# Side-chain replacements in an antibody Fv against an ATP synthase delta/epsilon domain

The target is the ATP synthase F1 complex delta/epsilon subunit N-terminal domain-containing protein from an unclassified Candidatus Omnitrophota organism, possibly just one domain of it. The binding site consists mostly of strands, along with a few loop residues.

Target sequence: MAPSYKLRVITPHGEAYSGDVTHTLLPAEDGLVGVLAHHAPYVTSSQGGPLRIRETDGSEKVFRVGIGFFEVAHNEATFLTQSFTSTLSH

Starting Fv: VH: DVKLVESGGGLVKLGGSLKLSCAASGFIFSKNWMSWVRQTPEKRLELVAVILATGTPIYYPDTVKGRFTISRDNAQNTLYLQMSSLKSEDTALYYCARIDLKYGLLLAYWGQGTTLTVSS VL: DVVMTQTPLSLPVSLGDQASISCRSSQSLDYDGDDSSLHWYLQKPGQSPKLLIYKTSNRESGVPDRFSGSGSGTDFTLKISRVEAEDLGVYFCSQSWLVQITFGGGTKLEIK

Nothing here was measured: the structures were predicted, and every effect came from comparing those computed complexes. Numbering runs sequentially along each chain. Antibody residues are labelled heavy or light, and all others belong to the target. Each mutant was built on and compared with the template, meaning the best design up to that point.

## Heavy CDR1 and the Glu76 edge

Heavy K31R was predicted to be neutral, so the starting design remained the template. Lysine had packed against Glu76 and formed a salt bridge with it. Arginine kept the bridge without the packing, suggesting that either positive side chain could serve.

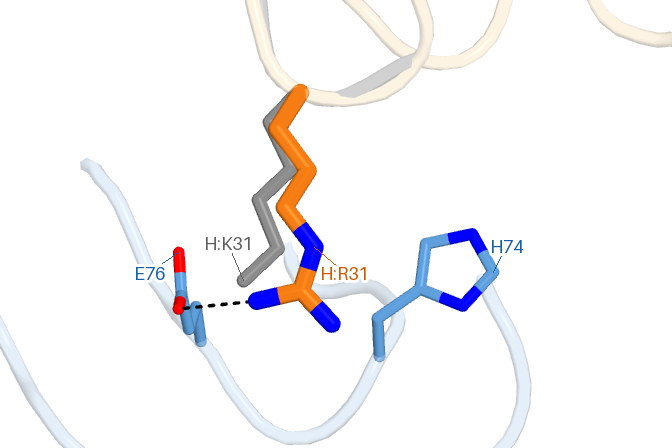
Heavy K31R beside target His74 and Glu76, with the old side chain in gray, the new one in orange and target residues in blue. These views use one predicted model apiece and draw its polar contacts as dashes; the text goes by what most predictions agree on, which may be fewer bonds.

With heavy K31R joined by light D32E and D35E, predicted affinity rose, and this mutant became the template. Heavy Arg31 bridged to Glu76 and now packed on His74. Light Glu35 retained its backbone hydrogen bond to His13, while light position 32 went from grazing His13 to grazing Thr85. Elsewhere, heavy Trp33 gained Thr78 and heavy Leu105 loosened from Leu80. Since arginine alone had been neutral, the longer light-chain acids or the combination presumably mattered, though the contacts did not show how.

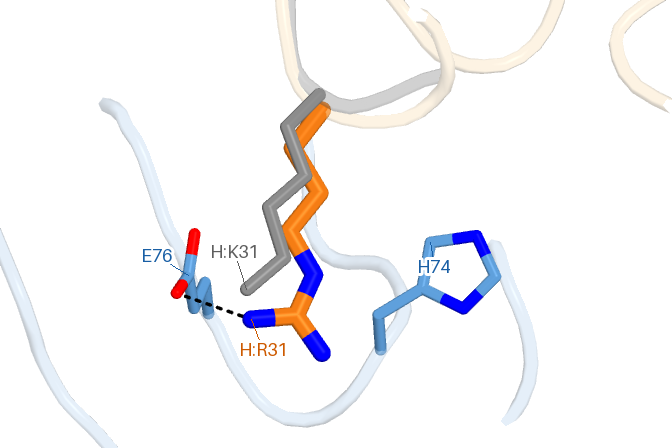
Heavy K31R, from the triple mutant, with target His74 and Glu76.

Heavy R31Y left predicted affinity essentially unchanged and was not kept. Tyrosine gave up the salt bridge but lay against both His74 and Glu76. A positive charge was apparently dispensable here, perhaps because ring packing compensated.

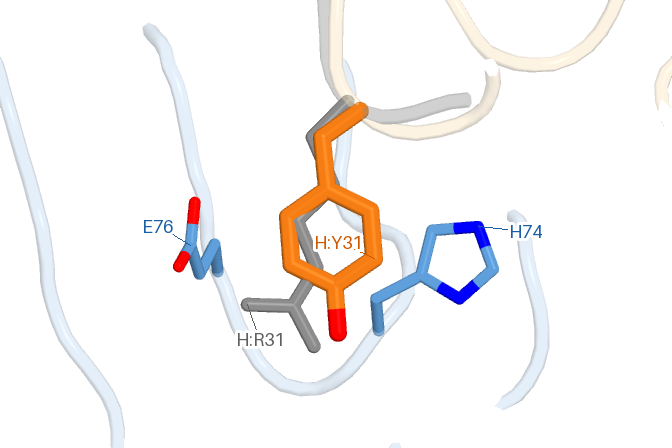
Heavy R31Y next to target His74 and Glu76.

## The Pro12–His13 loop and the neighboring strands

Light D34N, S96E and W97F together were predicted to be deleterious, leaving the template as it was. Light Asn34 still packed on His13, light Glu96 was as marginal to Pro12 as serine had been, and light Phe97 kept tryptophan's partners, Pro12 and Gln82. A smaller ring or an unpaired new charge might have cost something, but the contacts did not explain the drop.

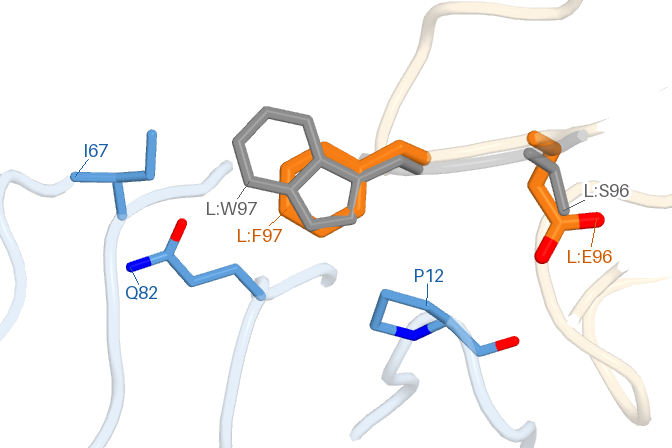
Light W97F and S96E with target Pro12, Ile67 and Gln82.

The mutant combining heavy A53H, G104T and L105I was predicted to destabilize the complex severely and was discarded. It yielded no reliable binding pose. In the template, heavy Ala53 made a backbone hydrogen bond to Glu71, heavy Leu105 brushed Leu80, and heavy Gly104 skimmed the stretch from Ile10 to Gly14. A branched threonine may not fit where glycine lay along the target, although none of these replacements was tested separately.

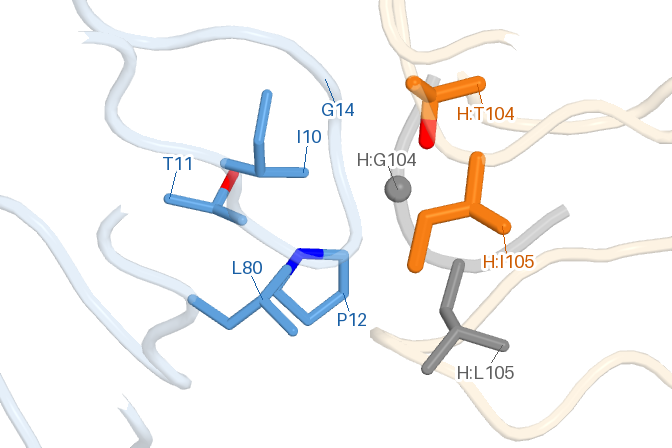
Heavy G104T and L105I with target Ile10, Thr11, Pro12, Gly14 and Leu80.

Heavy W33F and T56V with light D34L were predicted to be beneficial, and all three entered the template. Tryptophan had hydrogen-bonded to Glu71 and packed on Thr78 and Leu80, whereas the smaller heavy Phe33 hardly reached them. Heavy Leu105, however, regained Leu80. Heavy Val56 stayed on Val43 and light Leu34 on His13, each substituting hydrocarbon for a polar group. Such surfaces are cheaper to bury, which may have outweighed the lost bond, but credit belongs to the set.

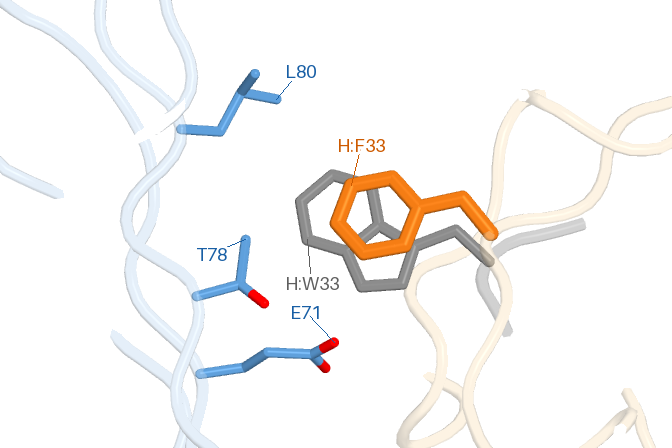
Heavy W33F with target Glu71, Thr78 and Leu80.

For light E35H, the predicted effect was neutral, and glutamate stayed. Histidine made the same backbone hydrogen bond to His13 as glutamate and aspartate had. A bond made through the main chain can survive quite different side chains, which probably explains the tolerance.

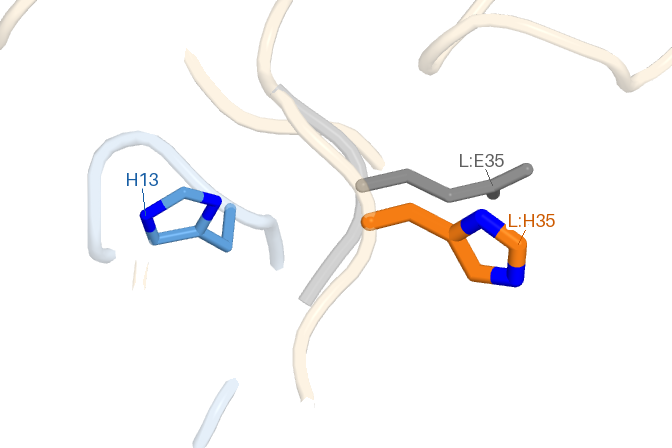
Light E35H beside target His13.

When heavy R31K and L52R were combined with light L34V, predicted affinity fell sharply, so the template stood. No dependable pose emerged to compare with the old contacts: heavy Arg31 with Glu76, heavy Leu52 with Glu71, and light Leu34 with His13. Lysine had already been acceptable at heavy position 31, so suspicion fell on the long, charged heavy Arg52 or the shorter light Val34.

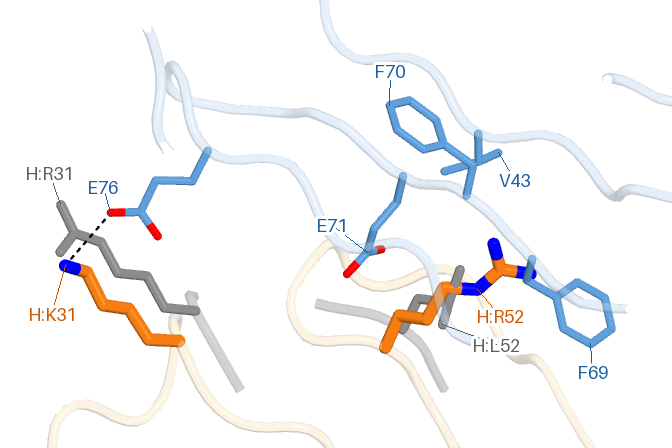
Heavy L52R and R31K with target Val43, Phe69, Glu71 and Glu76.

Light S37P was predicted to stabilize the complex and was carried forward. Serine had hydrogen-bonded to the backbone of Pro12, while proline packed against that residue instead. As this was the sole replacement, the gain was its own. Nonpolar contact between the rings likely suited this spot, and proline may also have stiffened light CDR1.

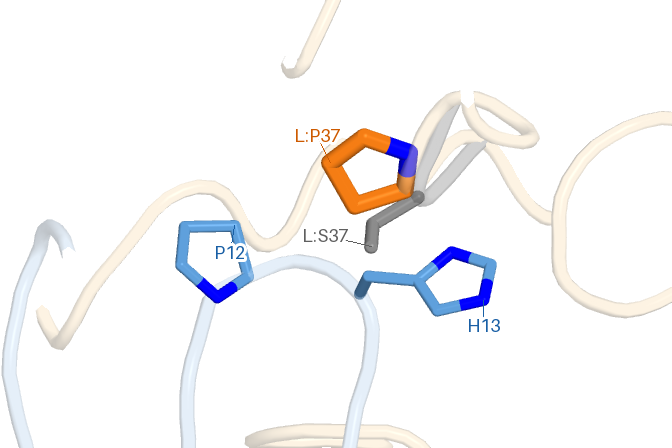
Light S37P with target Pro12 and His13.

## Heavy CDR2 and the Val43–Glu71 surface

Heavy L52M with light L34E and P37A was predicted to be strongly deleterious and was set aside. Heavy Met52 kept Glu71 but traded Val43 for Phe69. Light Glu34 still met His13, though with a charge where leucine had been. Light Ala37 scarcely reached Pro12 or His13, and light Tyr31 lost its packing on Thr11 and Pro12. A looser hold on that loop was one plausible cause.

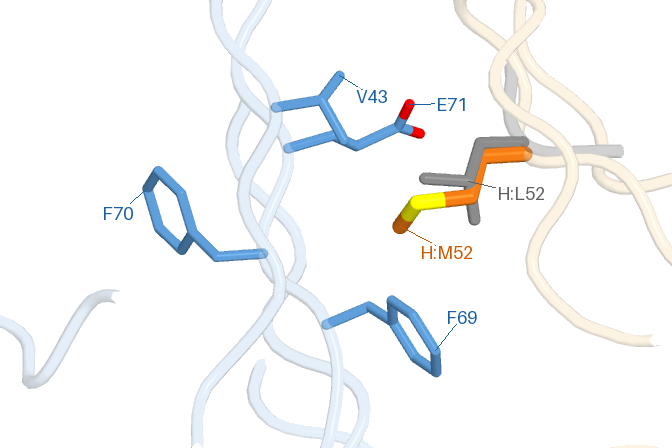
Heavy L52M with target Val43, Phe69, Phe70 and Glu71.

Heavy L52F on its own lowered predicted affinity, and leucine was retained. The ring kept Val43 and Glu71 and added Phe69 and Phe70, so a broader contact was no guarantee of a better fit. The space may suit a compact aliphatic group more than a rigid ring.

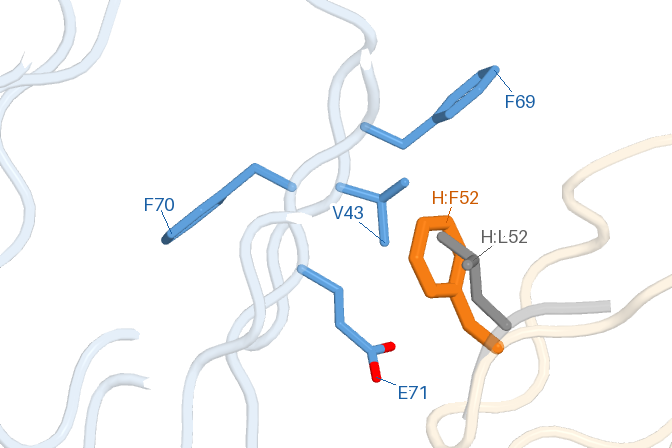
Heavy L52F with target Val43, Phe69, Phe70 and Glu71.

Heavy A53V came out neutral in the prediction and did not alter the template. Valine preserved the backbone hydrogen bond to Glu71 and added packing against it. There seemed to be room for a slightly larger side chain, but little reward for filling it.

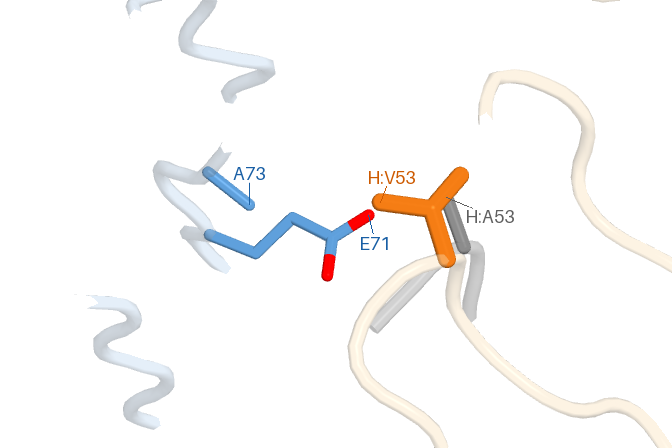
Heavy A53V beside target Glu71 and Ala73.

Heavy A53Y and T54V plus light Y31E produced a steep fall in predicted affinity, and none was adopted. Heavy Tyr53 kept its backbone bond, packed on Glu71 and hydrogen-bonded to the backbone of Glu76. Heavy Val54 also kept its backbone bond to Glu71, but lost threonine's side-chain bond to that acid and its contact with Val43. Light Glu31 held only His13, where tyrosine had also covered Thr11 and Pro12. Losses on both chains probably outweighed the additions.

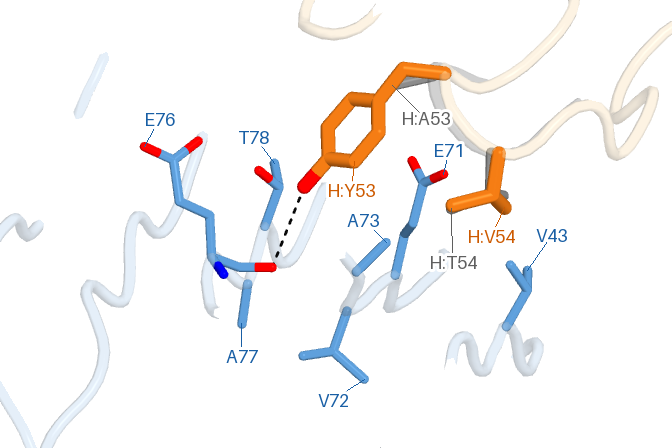
Heavy T54V and A53Y with target Val43, Glu71, Ala73 and Glu76.

## The CDR3 loops and heavy CDR2 across the strands

Light L98F raised predicted affinity and was taken into the template. Leucine had packed on Leu80 and Gln82, and phenylalanine extended that contact to Gly68, Phe69 and Thr81. New hydrogen bonds also appeared, from light Tyr31 to the Phe84 backbone and from light Trp97 to Gln82. Glycine's lack of a side chain likely left room for a flat ring among hydrophobic neighbors.

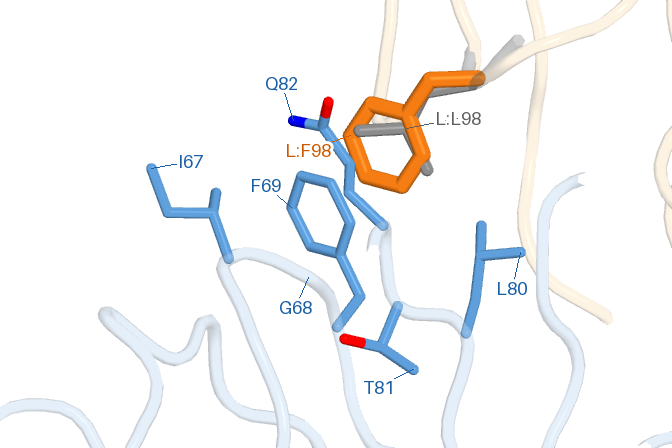
Light L98F with target Gly68, Phe69, Leu80, Thr81 and Gln82.

Heavy L52P, I58L and L101F were together predicted to destabilize the complex and were dropped. Heavy Pro52 kept Glu71 but lost Val43, heavy Leu58 stayed on Phe69, and heavy Phe101 added Arg8 to its Ile10 contact. Heavy Phe33 gained packing on Glu71, as did light Trp97 on Gln82. However, the main-chain bond between heavy Lys102 and Glu15 disappeared, along with light Glu35's backbone bond to His13. The extra packing may have come at the price of loop alignment.

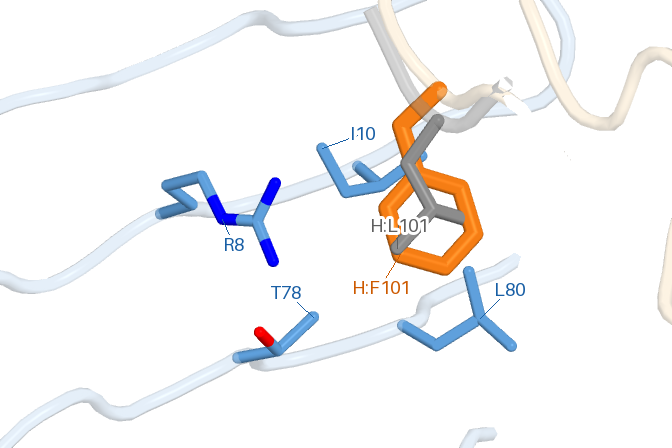
Heavy L101F with target Arg8, Ile10, Thr78 and Leu80.

Heavy A53R with light P37S and W97T was predicted to be highly deleterious, so the template was unchanged. Heavy Arg53 formed salt bridges with Glu71 and Glu76 but lost the backbone bond to Glu71, and heavy Arg31 stopped packing on Glu76. Light Ser37 returned from packing on Pro12 to bonding with its backbone, undoing an earlier gain. Light Thr97 hardly reached Pro12 and lost the Gln82 bond, while light Tyr31 let go of Ser83 and Phe84. The new charge pairs apparently could not offset so many losses.

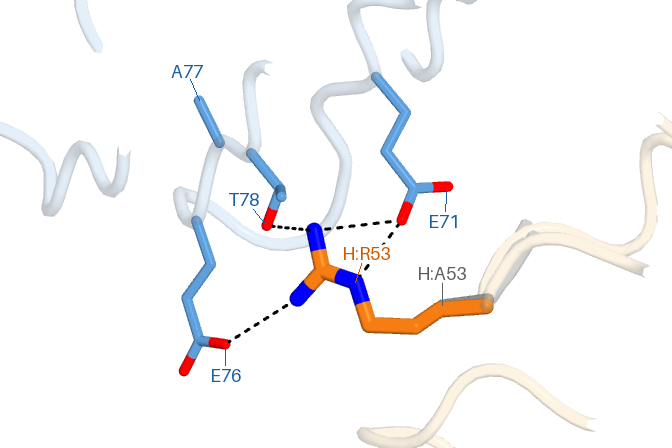
Heavy A53R with target Glu71, Glu76, Ala77 and Thr78.

With heavy L52R alone, predicted affinity fell, and the template kept its leucine. Arginine packed on Glu71 without forming a salt bridge and lost Val43, although heavy Phe33 gained contact with Glu71. It probably sacrificed hydrophobic fit without finding a partner for its charge. This replacement may therefore have contributed to the larger drop in the earlier triple mutant that contained it.

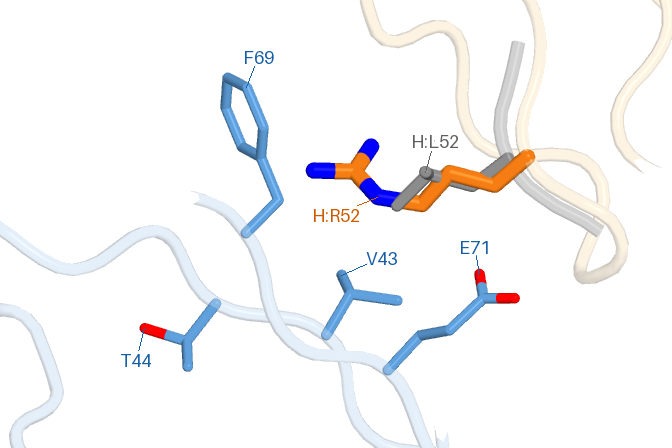
Heavy L52R with target Val43, Thr44, Phe69 and Glu71.

## The whole interface

The best design overall carried heavy K31R, W33F and T56V and light D32E, D34L, D35E, S37P and L98F. Its predicted affinity was far above that of the start, and its interface was modelled with confidence.

Final Fv: VH: DVKLVESGGGLVKLGGSLKLSCAASGFIFSRNFMSWVRQTPEKRLELVAVILATGVPIYYPDTVKGRFTISRDNAQNTLYLQMSSLKSEDTALYYCARIDLKYGLLLAYWGQGTTLTVSS VL: DVVMTQTPLSLPVSLGDQASISCRSSQSLDYEGLESPLHWYLQKPGQSPKLLIYKTSNRESGVPDRFSGSGSGTDFTLKISRVEAEDLGVYFCSQSWFVQITFGGGTKLEIK

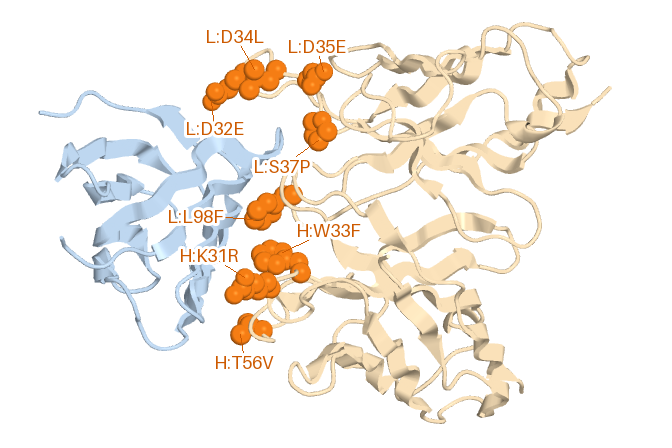
The final complex, with the target in pale blue, the antibody in pale orange and side chains that differ from the start as orange spheres.

On the light chain, the predictions favored ring-shaped side chains: Pro37 against Pro12, and Phe98 over Gly68, Phe69 and Leu80. These had the clearest support, each being tested alone. Light Tyr31 and Trp97 covered the Pro12 and Gln82 loops and appeared worth keeping, though they were only replaced in combinations. His13 was held by packing from light Leu34 and hydrogen bonds from light Lys55 and the backbone of light Glu35.

On the heavy chain, the predictions favored aliphatic Leu52 and Val56 at Val43, with Ile58, Leu101 and Leu105 meeting Phe69, Ile10 and Leu80. Glu71 was best served by the backbones of heavy positions 53 and 54 and the hydroxyl of heavy Thr54, while heavy Lys102 paired main chains with Glu15. Heavy position 31 and light position 35 were tolerant, and heavy position 53 accepted alanine or valine.

The predictions argued against aromatic bulk or positive charge at heavy position 52. More tentatively, they disfavored enlarging heavy Gly104, shrinking the light-chain aromatics, or adding contacts and salt bridges at the expense of existing backbone hydrogen bonds.